Nanobody variants against a Euplotes crassus ADP-ribosylation factor

The surface covered by the starting nanobody consists of an exposed loop and a neighbouring helical stretch on an ADP-ribosylation factor, a small GTPase, from Euplotes crassus. Every structure described here, and every gain, loss or lack of change in binding, is a computational estimate and not a measurement.

Target sequence: MGVFVSIWDKLFGEEDKNFKILILGLDQAGKTTILEKIQGKMDGEPVPTIGYNHQKVRMRNVSLDAWDLSGQERMRKIWKHYFVDTGGIIFVIDCTDFDRIEIAKDELNYLLAEPELMNIPILILANKQDIPEAMGVSQLRKNLGVVEEEHKRRIKIQESSAIQDEGLDAGFEWLVKILTNEEDDE

Starting nanobody (VHH): QVQLQESGGGLVQAGGSLRLSCAASGRIDDKYAMGWFRQAPGKEREFVAAIFLEFDFTNYADSVKGRFTISRDNAKNTVYLQMNSLKPEDTAVYYCAAENLPEGRNTEIYWGQGTQVTVSS

This is the structural model for those sequences.
Amino acid sequence: MGVFVSIWDKLFGEEDKNFKILILGLDQAGKTTILEKIQGKMDGEPVPTIGYNHQKVRMRNVSLDAWDLSGQERMRKIWKHYFVDTGGIIFVIDCTDFDRIEIAKDELNYLLAEPELMNIPILILANKQDIPEAMGVSQLRKNLGVVEEEHKRRIKIQESSAIQDEGLDAGFEWLVKILTNEEDDE
Amino acid sequence: QVQLQESGGGLVQAGGSLRLSCAASGRIDDKYAMGWFRQAPGKEREFVAAIFLEFDFTNYADSVKGRFTISRDNAKNTVYLQMNSLKPEDTAVYYCAAENLPEGRNTEIYWGQGTQVTVSS
Repeated sequence: MGVFVSIWDKLFGEEDKNFKILILGLDQAGKTTILEKIQGKMDGEPVPTIGYNHQKVRMRNVSLDAWDLSGQERMRKIWKHYFVDTGGIIFVIDCTDFDRIEIAKDELNYLLAEPELMNIPILILANKQDIPEAMGVSQLRKNLGVVEEEHKRRIKIQESSAIQDEGLDAGFEWLVKILTNEEDDE
Repeated sequence: QVQLQESGGGLVQAGGSLRLSCAASGRIDDKYAMGWFRQAPGKEREFVAAIFLEFDFTNYADSVKGRFTISRDNAKNTVYLQMNSLKPEDTAVYYCAAENLPEGRNTEIYWGQGTQVTVSS
């Protein structure tokens, strides 16, 4: 049993709880790759969904729901229905997509302003770090303008390469610890 | 409980048009999405188009953008798929689907029985 499996197994041990995790980001950020790796390693079951570019996977008492964000105001109203009972957010950023980093920033700020998500941990995956031109975490943090929010909320920025399976374990471990130990962290 | 009935399928020449209808029995409110999927022989069912009823927000698979239009008639509890510029690769069984928006957890997707669309070259 690998480290990846042992991280997610902690959620399965909480049999009386249901965990809902949103995986958000612009299209092509790497969300599908991440979801497919989790699905494959955890023997997750894909769940059919109506609608646009999103995927849902169920793993016992854990639900993963991945959505393409577009910056459209009308879409944001639809996404609010998905915030209900959300325990955590994985926000995936393509660190090679300099042209759309400002759009990604706008979507992240919308999430941060939402009262229903105030206490929800947010794991930001600075993805595609296997590509030499990728923006590093220090530069990304500055561009996103989330330094003050990191002091007020549970936010982690984790370098990752979903294709090379790098950085995901560290990010997921942080998130899962919060989801299972919220009462201990107080 | 929602039941869905498709109609409007048939045989059409390439370049032609068809309009599919999906009538829902039961109450469909603005907290639903409705849409169309299709399944060609030997392939997995794939997304075609959806409409979110709260704001009439629509979305389409890339392969049909610009050719297909999803719409609805709220008075008749019916969703339509207008298919223009049809190609042989659009040949499939088309399924209507409805899903309540997730309010946190348990959503349910309802499927119709399907209607055959065949596009001849």

Residues are numbered sequentially along each chain, without an antibody numbering scheme. At the start, binder Ala33, Phe37, Ala97, Glu99 and Ile109 surround target Ile50 on the loop. The phenylalanines of CDR2 lie against target Tyr52, Met75 and Ile78, and CDR3 reaches target His81 and Tyr82. Each candidate is built from and compared with the parent, meaning the best design so far.

Candidate 1. The Gly104Tyr substitution in CDR3 is predicted to be neutral with respect to affinity. The glycine only grazes target Lys20, Val84 and Asp85, and the tyrosine finds no lasting partner. Hydrogen bonds appear elsewhere, from binder Asn59 and Tyr60 to the target loop, but bring no net benefit. The parent is kept.

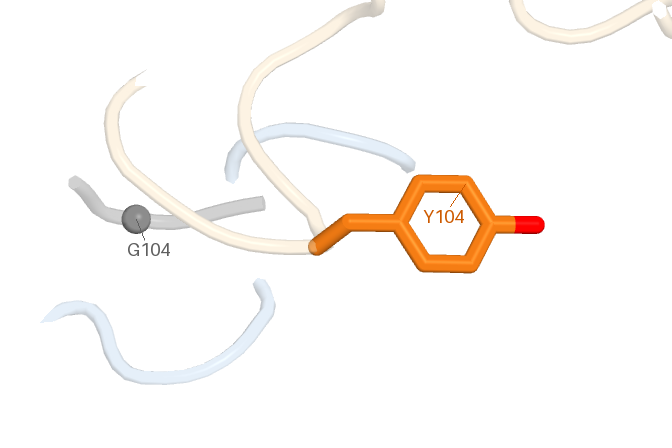
Gly104Tyr, with the old binder laid onto the new pose and no target residue near enough to draw; close-ups show the old side chain in gray, the new one in orange and target residues in blue. The close-ups each come from a single predicted structure, whose polar contacts are dashed; the text follows the consensus of the predictions, so the two can differ.

Candidate 2. Glu99Gln, in the binder's CDR3, leaves predicted binding as it is. Both side chains rest against target Ile50 and hydrogen-bond to its backbone, although binder Ala33 loses touch with that isoleucine in the variant. The contact apparently needs a polar group of this length more than it needs a charge. Glu99 stays.

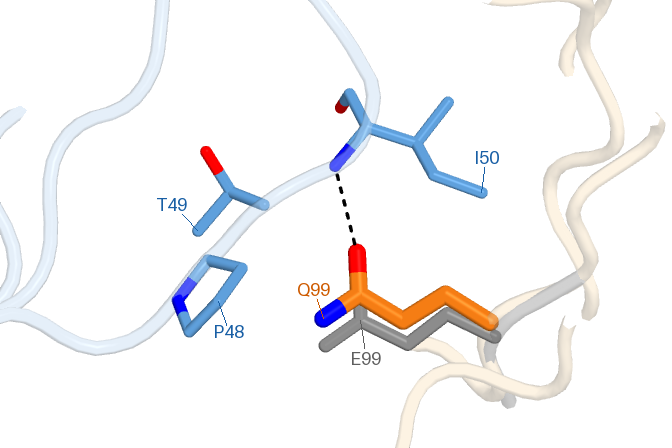
Glu99Gln beside target Pro48, Thr49 and Ile50.

Candidate 3. Per the model, binding after Arg105Leu moves neither up nor down. This CDR3 arginine hardly reaches target Lys56, whereas the leucine settles against target Asn18 and Lys20. That small patch of contact with polar residues seems too modest to matter, and the parent is unchanged.

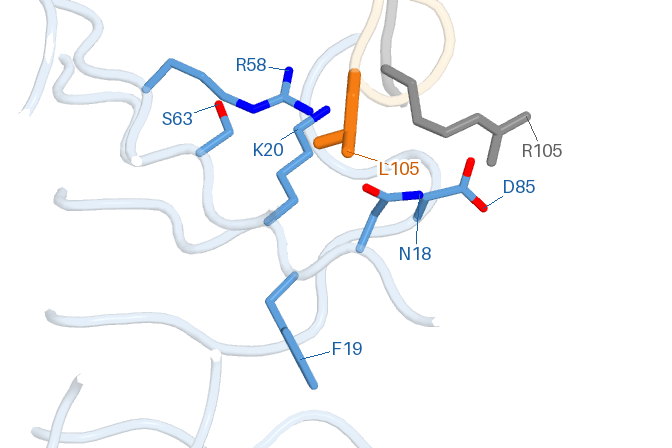
Arg105Leu with target Asn18, Phe19, Lys20, Arg58, Ser63 and Asp85.

Candidate 4. If Phe57Leu is made in CDR2, binding is likely to be comparable. The phenylalanine spans target Tyr52, Met75 and Ile78. The leucine keeps Met75 and takes up Arg74 in place of the others. An aromatic ring therefore looks dispensable here, though nothing is gained and Phe57 remains.

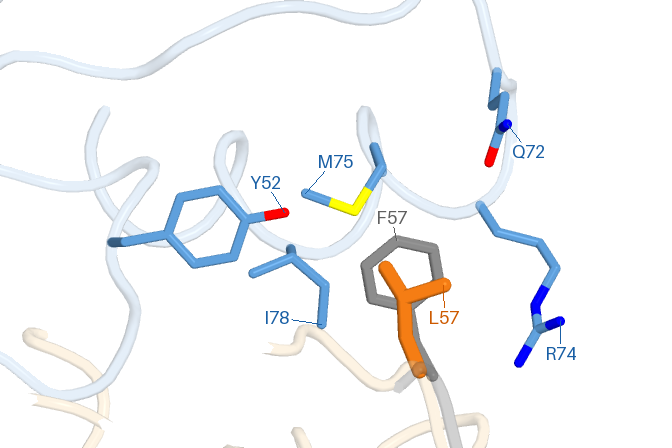
Phe57Leu with target Tyr52, Gln72, Arg74, Met75 and Ile78.

Candidate 5. The Ala33Tyr substitution in CDR1 is predicted to reduce affinity. The alanine's methyl group lies directly against target Ile50, and with tyrosine the complex can no longer be modelled with confidence. A plausible reading is that the ring fills space the isoleucine needs. The substitution is dropped.

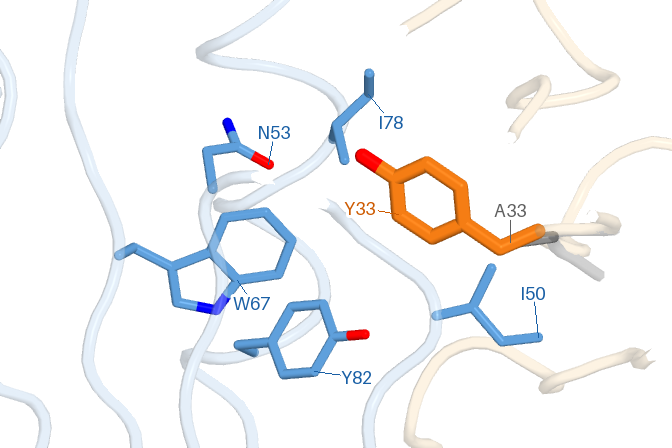
Ala33Tyr with target Ile50, Asn53, Trp67, Ile78 and Tyr82.

Candidate 6. Phe52Tyr in CDR2, together with Ala97Glu and Thr107Val in CDR3, weakens predicted binding. In the parent, binder Phe52 meets target Tyr52 and Ile78, Ala97 meets target Ile50, and Thr107 just brushes target Lys56. The variant has no reliable placement. A carboxylate beside the nonpolar Ile50 could be costly, but the substitutions cannot be judged separately, and none is kept.

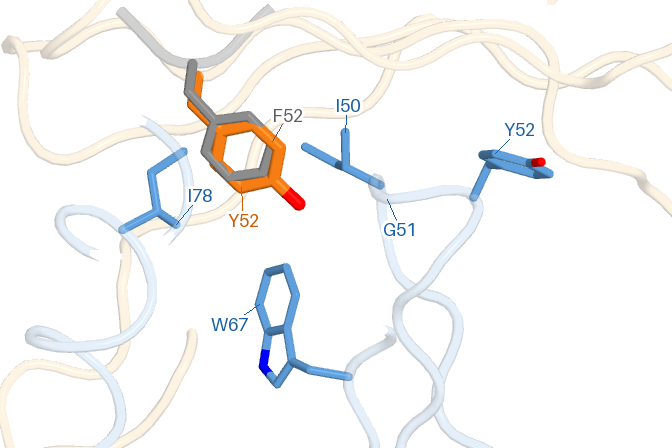
Binder Phe52Tyr with target Ile50, Gly51, Tyr52, Trp67 and Ile78.

Candidate 7. Per the model, Asp56Asn in CDR2 shifts binding in neither direction. The aspartate has a backbone hydrogen bond with target Arg74, while the asparagine is only marginally in contact with it. Binder Ala97 also slips off target Ile50. Neither the acidic charge nor that hydrogen bond appears to contribute much, and the parent stands.

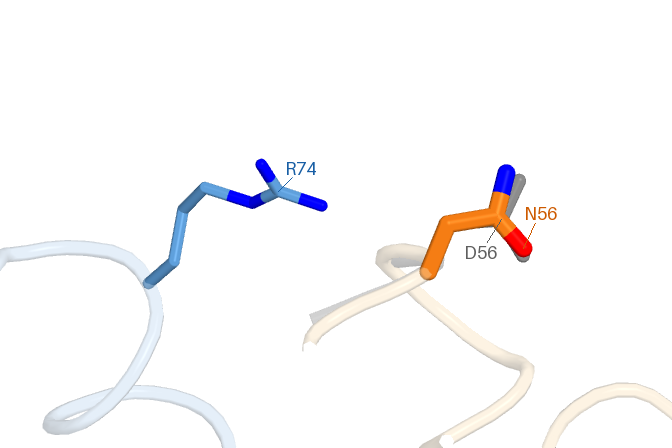
Asp56Asn next to target Arg74.

Candidate 8. If Arg105Tyr is made, binding is expected to be comparable. Where the arginine scarcely meets target Lys56, the tyrosine lies along target Asn18, Arg58, Asn61 and Ser63 and hydrogen-bonds to the backbone of Arg60. Binder Thr107 also gains a hydrogen bond to Lys56. The contacts do not explain why this wider footprint brings no gain, and the tyrosine is not adopted.

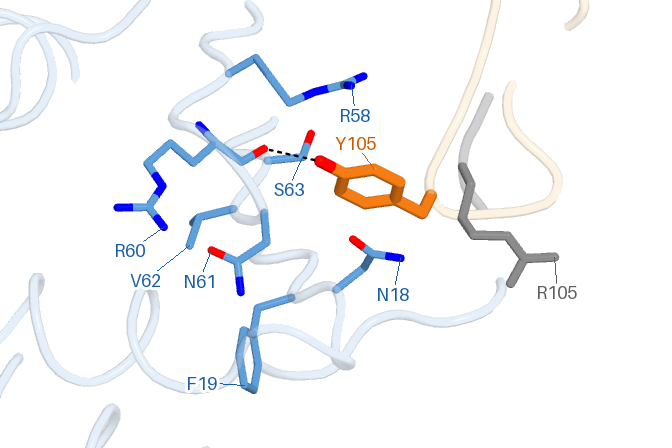
Arg105Tyr with target Asn18, Phe19, Arg58 and Arg60 through Ser63.

Candidate 9. The Ala97Tyr substitution is predicted to reduce affinity. Like binder Ala33, this CDR3 alanine borders target Ile50, and here too a tyrosine leaves the docking uncertain. Together with the Ala97Glu variant, this suggests that the position has little room for a longer side chain. Ala97 stays.

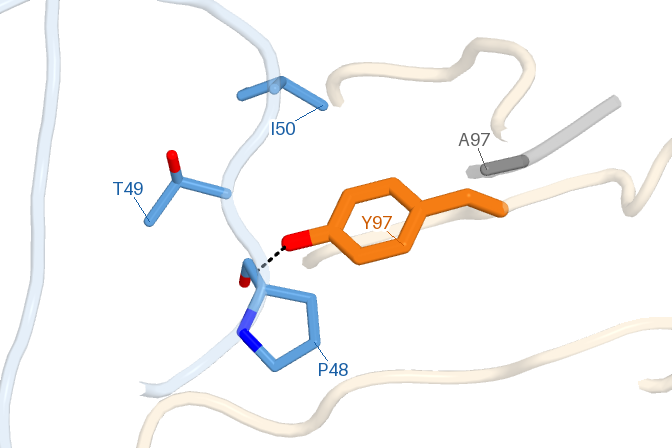
Ala97Tyr with target Pro48, Thr49 and Ile50.

Candidate 10. Pro102Ser, in the binder's CDR3, strengthens predicted binding. The proline sits against target Tyr82. The serine contacts target His81 instead, and neighbouring binder Leu101 takes over Tyr82. Binder Ala61 gains contact with target Tyr52 and binder Arg105 with target Asn18, while Phe55 loses its backbone hydrogen bond to target Arg74. Removing the proline's backbone constraint may let CDR3 settle more comfortably. This candidate becomes the parent.

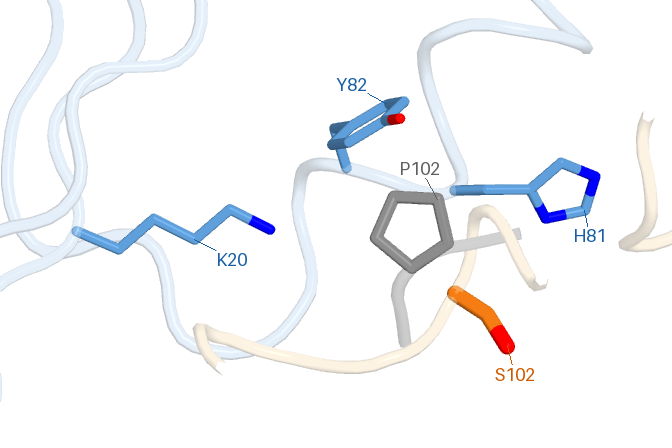
Pro102Ser with target Lys20, His81 and Tyr82.

Candidate 11. Per the model, binding after Gly35Ser, Phe55Ile and Thr107Pro moves downward. In the parent, Gly35 of CDR1 is at the edge of contact with target Ile50, Phe55 lies on target Arg74 and Lys77, and Thr107 rests on target Lys56. No dependable complex emerges for the variant. Crowding near Ile50 or a proline kink in CDR3 could be responsible, but no single cause is isolated. All three are discarded.

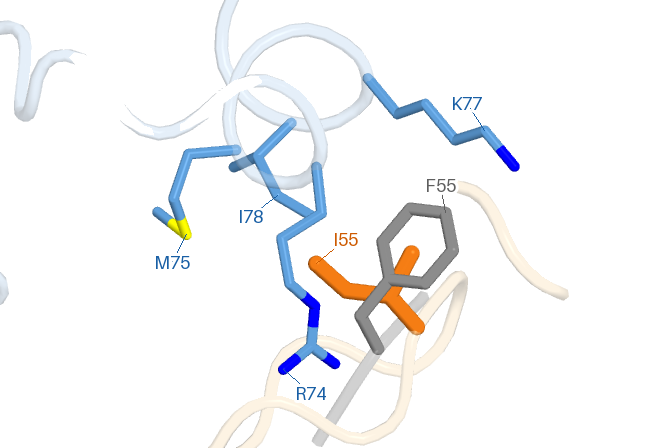
Phe55Ile with target Arg74, Met75, Lys77 and Ile78.

Candidate 12. If Leu101Met is made in CDR3, binding is likely to be comparable. The methionine keeps the leucine's contact with target Tyr82 and adds His81, while binder Glu99 loses its hydrogen bond to the backbone of target Ile50. Either nonpolar side chain seems to suit these aromatic neighbours. Leu101 is retained.

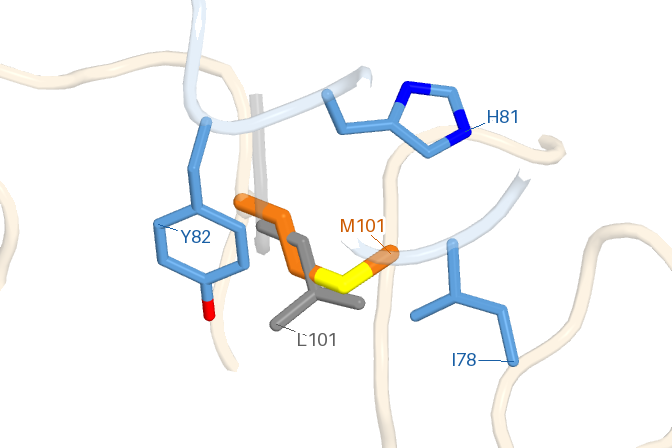
Leu101Met with target Ile78, His81 and Tyr82.

Candidate 13. The Arg105Phe substitution is predicted to enhance affinity greatly. In this parent the arginine touches and hydrogen-bonds to target Asn18. The phenylalanine spreads over target Asn18, Phe19, Arg58, Asn61, Val62 and Ser63, with backbone hydrogen bonds to Arg58 and Asp85. Elsewhere, binder Glu54 moves against target Lys77 and Ile78 and binder Asn59 bonds to target Asn53, while Glu99 lets go of target Ile50.

A flat, uncharged ring may suit the target's strands better than an arginine close to their basic residues. Leucine and tyrosine gave no such gain, but both were tried alongside Pro102, so the difference could lie in the side chain, the loop or both. Phe105 joins Ser102 in the new parent.

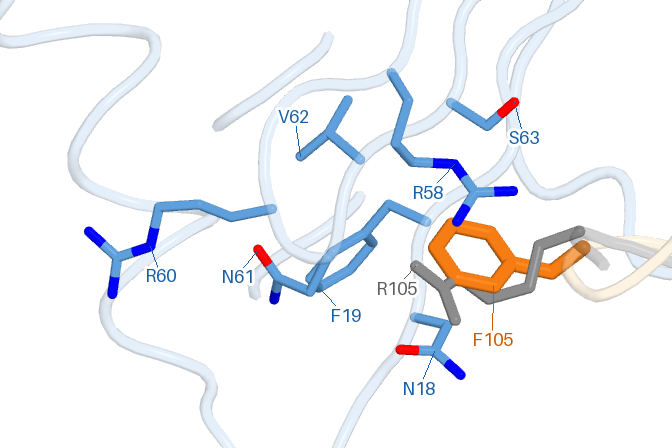
Arg105Phe with target Asn18, Phe19, Arg58 and Arg60 through Ser63.

Candidate 14. Asp30Ser in CDR1, with Phe55Gly and Phe57Tyr in CDR2, leaves predicted binding as it is. Binder position 30 is only loosely near target His81 before and after, and the same holds for position 55 and target Arg74. Tyr57 keeps the phenylalanine's contacts with target Met75 and Ile78 and adds Arg74. Unless opposing effects cancel, these positions are fairly tolerant in this parent, which is kept.

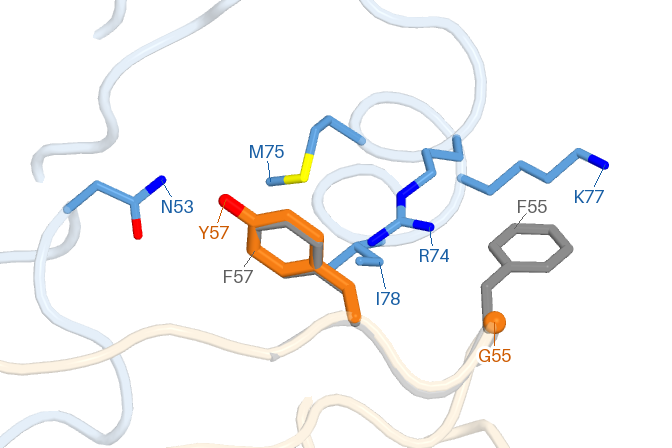
Phe57Tyr and Phe55Gly with target Asn53, Arg74, Met75, Lys77 and Ile78.

Candidate 15. Per the model, binding after Gly35Val moves sharply downward. The glycine only skirts target Ile50, whereas the valine presses against it. Binder Ala33 and Ala50 lose their contacts with that isoleucine, and binder Lys31 loses target His81. New contacts from binder Glu99 to Ile50 and from Asn59 to target Tyr52 do not compensate. The valine probably fills the floor of the pocket and keeps Ile50 from seating fully. Gly35 stays.

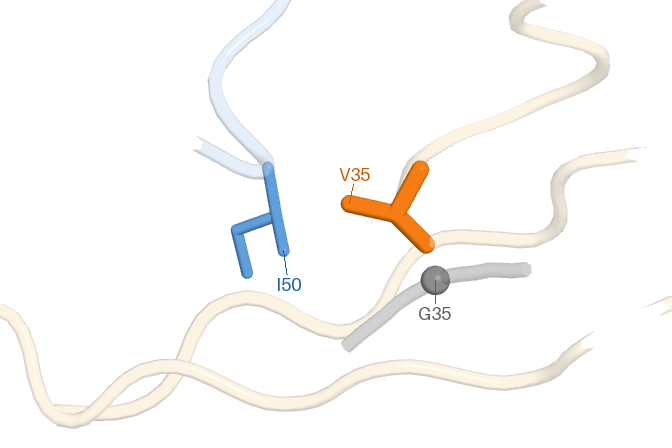
Gly35Val next to target Ile50.

Candidate 16. If Lys31Ser, Phe52Tyr and Thr107Ser are made together, binding is likely to be better. In CDR1, Ser31 gives up the lysine's contact with target His81. Binder Phe52 lay against target Trp67 and Ile78. The tyrosine keeps Trp67, leans on Asn53, and hydrogen-bonds to target His54 and the backbone of Ile50 and Asn53. Ser107 bonds to target Lys56 through both backbone and side chain, where the threonine hardly reached it.

Binder Glu54 trades target Ile78 and His81 for a salt bridge with Lys77, Glu99 regains target Ile50, and Phe57 leaves target Met75. The new hydrogen bonds offer a reasonable explanation, but the credit belongs to the set, especially as Phe52Tyr was also part of the weaker candidate 6. All three are carried forward.

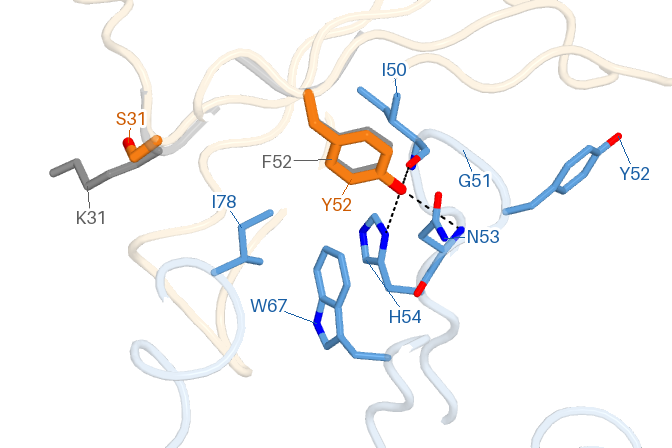
Binder Phe52Tyr and Lys31Ser, with the old binder laid onto the new pose, beside target Ile50 through His54, Trp67 and Ile78.

Candidate 17. The combined Tyr52Ala, Leu101Glu and Phe105Leu substitutions are predicted to reduce affinity severely. Alanine cannot make the hydrogen bonds of binder Tyr52, and glutamate puts a charge where Leu101 meets target Trp67 and Ile78. Leucine removes the ring of Phe105, which in this parent lies among target Lys20, Ile21, Leu22, Asp65, Tyr82, Asp85 and Thr86. The variant cannot be placed with confidence, and the share due to each change is unknown. The parent is retained.

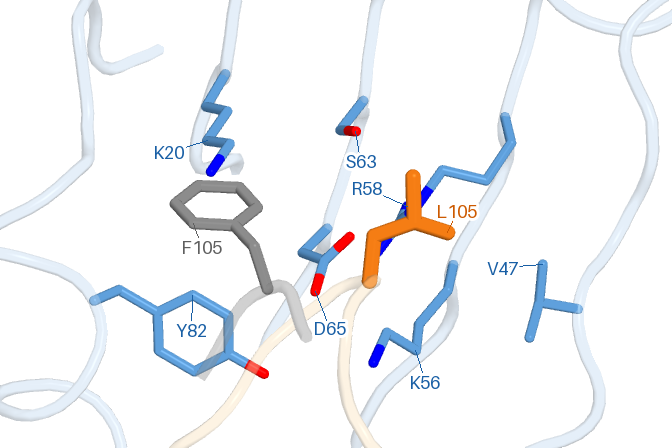
Phe105Leu, with the variant laid onto the earlier design's pose, near target Lys20, Val47, Lys56, Arg58, Ser63, Asp65 and Tyr82.

The best design overall is candidate 16, which carries Lys31Ser, Phe52Tyr, Pro102Ser, Arg105Phe and Thr107Ser. Its interface is modelled with confidence, and its predicted binding is far better than that of the starting nanobody.

Final sequence: QVQLQESGGGLVQAGGSLRLSCAASGRIDDSYAMGWFRQAPGKEREFVAAIYLEFDFTNYADSVKGRFTISRDNAKNTVYLQMNSLKPEDTAVYYCAAENLSEGFNSEIYWGQGTQVTVSS

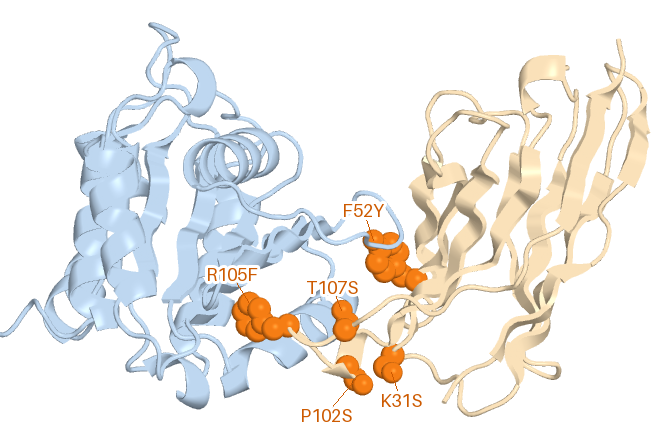
The whole final complex, with the target in pale blue, the binder in pale orange and the side chains that differ from the start as orange spheres.

For this target, the predictions favor a roomy, largely nonpolar pocket for Ile50. Binder Ala33, Gly35, Ala50 and Ala97 leave the space, Phe37 and Ile109 supply walls, and glutamate or glutamine at 99 can bond to the target backbone. Along the rest of that loop, the favored design has binder Phe47 against target Gly51 and Tyr52, with hydrogen bonds from Asn59 and from a tyrosine at binder position 52.

In CDR3, the predictions favor a nonpolar side chain at 101, serine over proline at 102 and, most clearly, phenylalanine at 105 against the target's strands. Ser107 provides a small polar partner for target Lys56, although it was tested only in combination. Binder positions 30, 55 to 57 and 104 appear to offer little leverage. The main thing to avoid is added bulk at 33, 35 or 97, followed by stripping the rings from 52 and 105 while placing a charge at 101.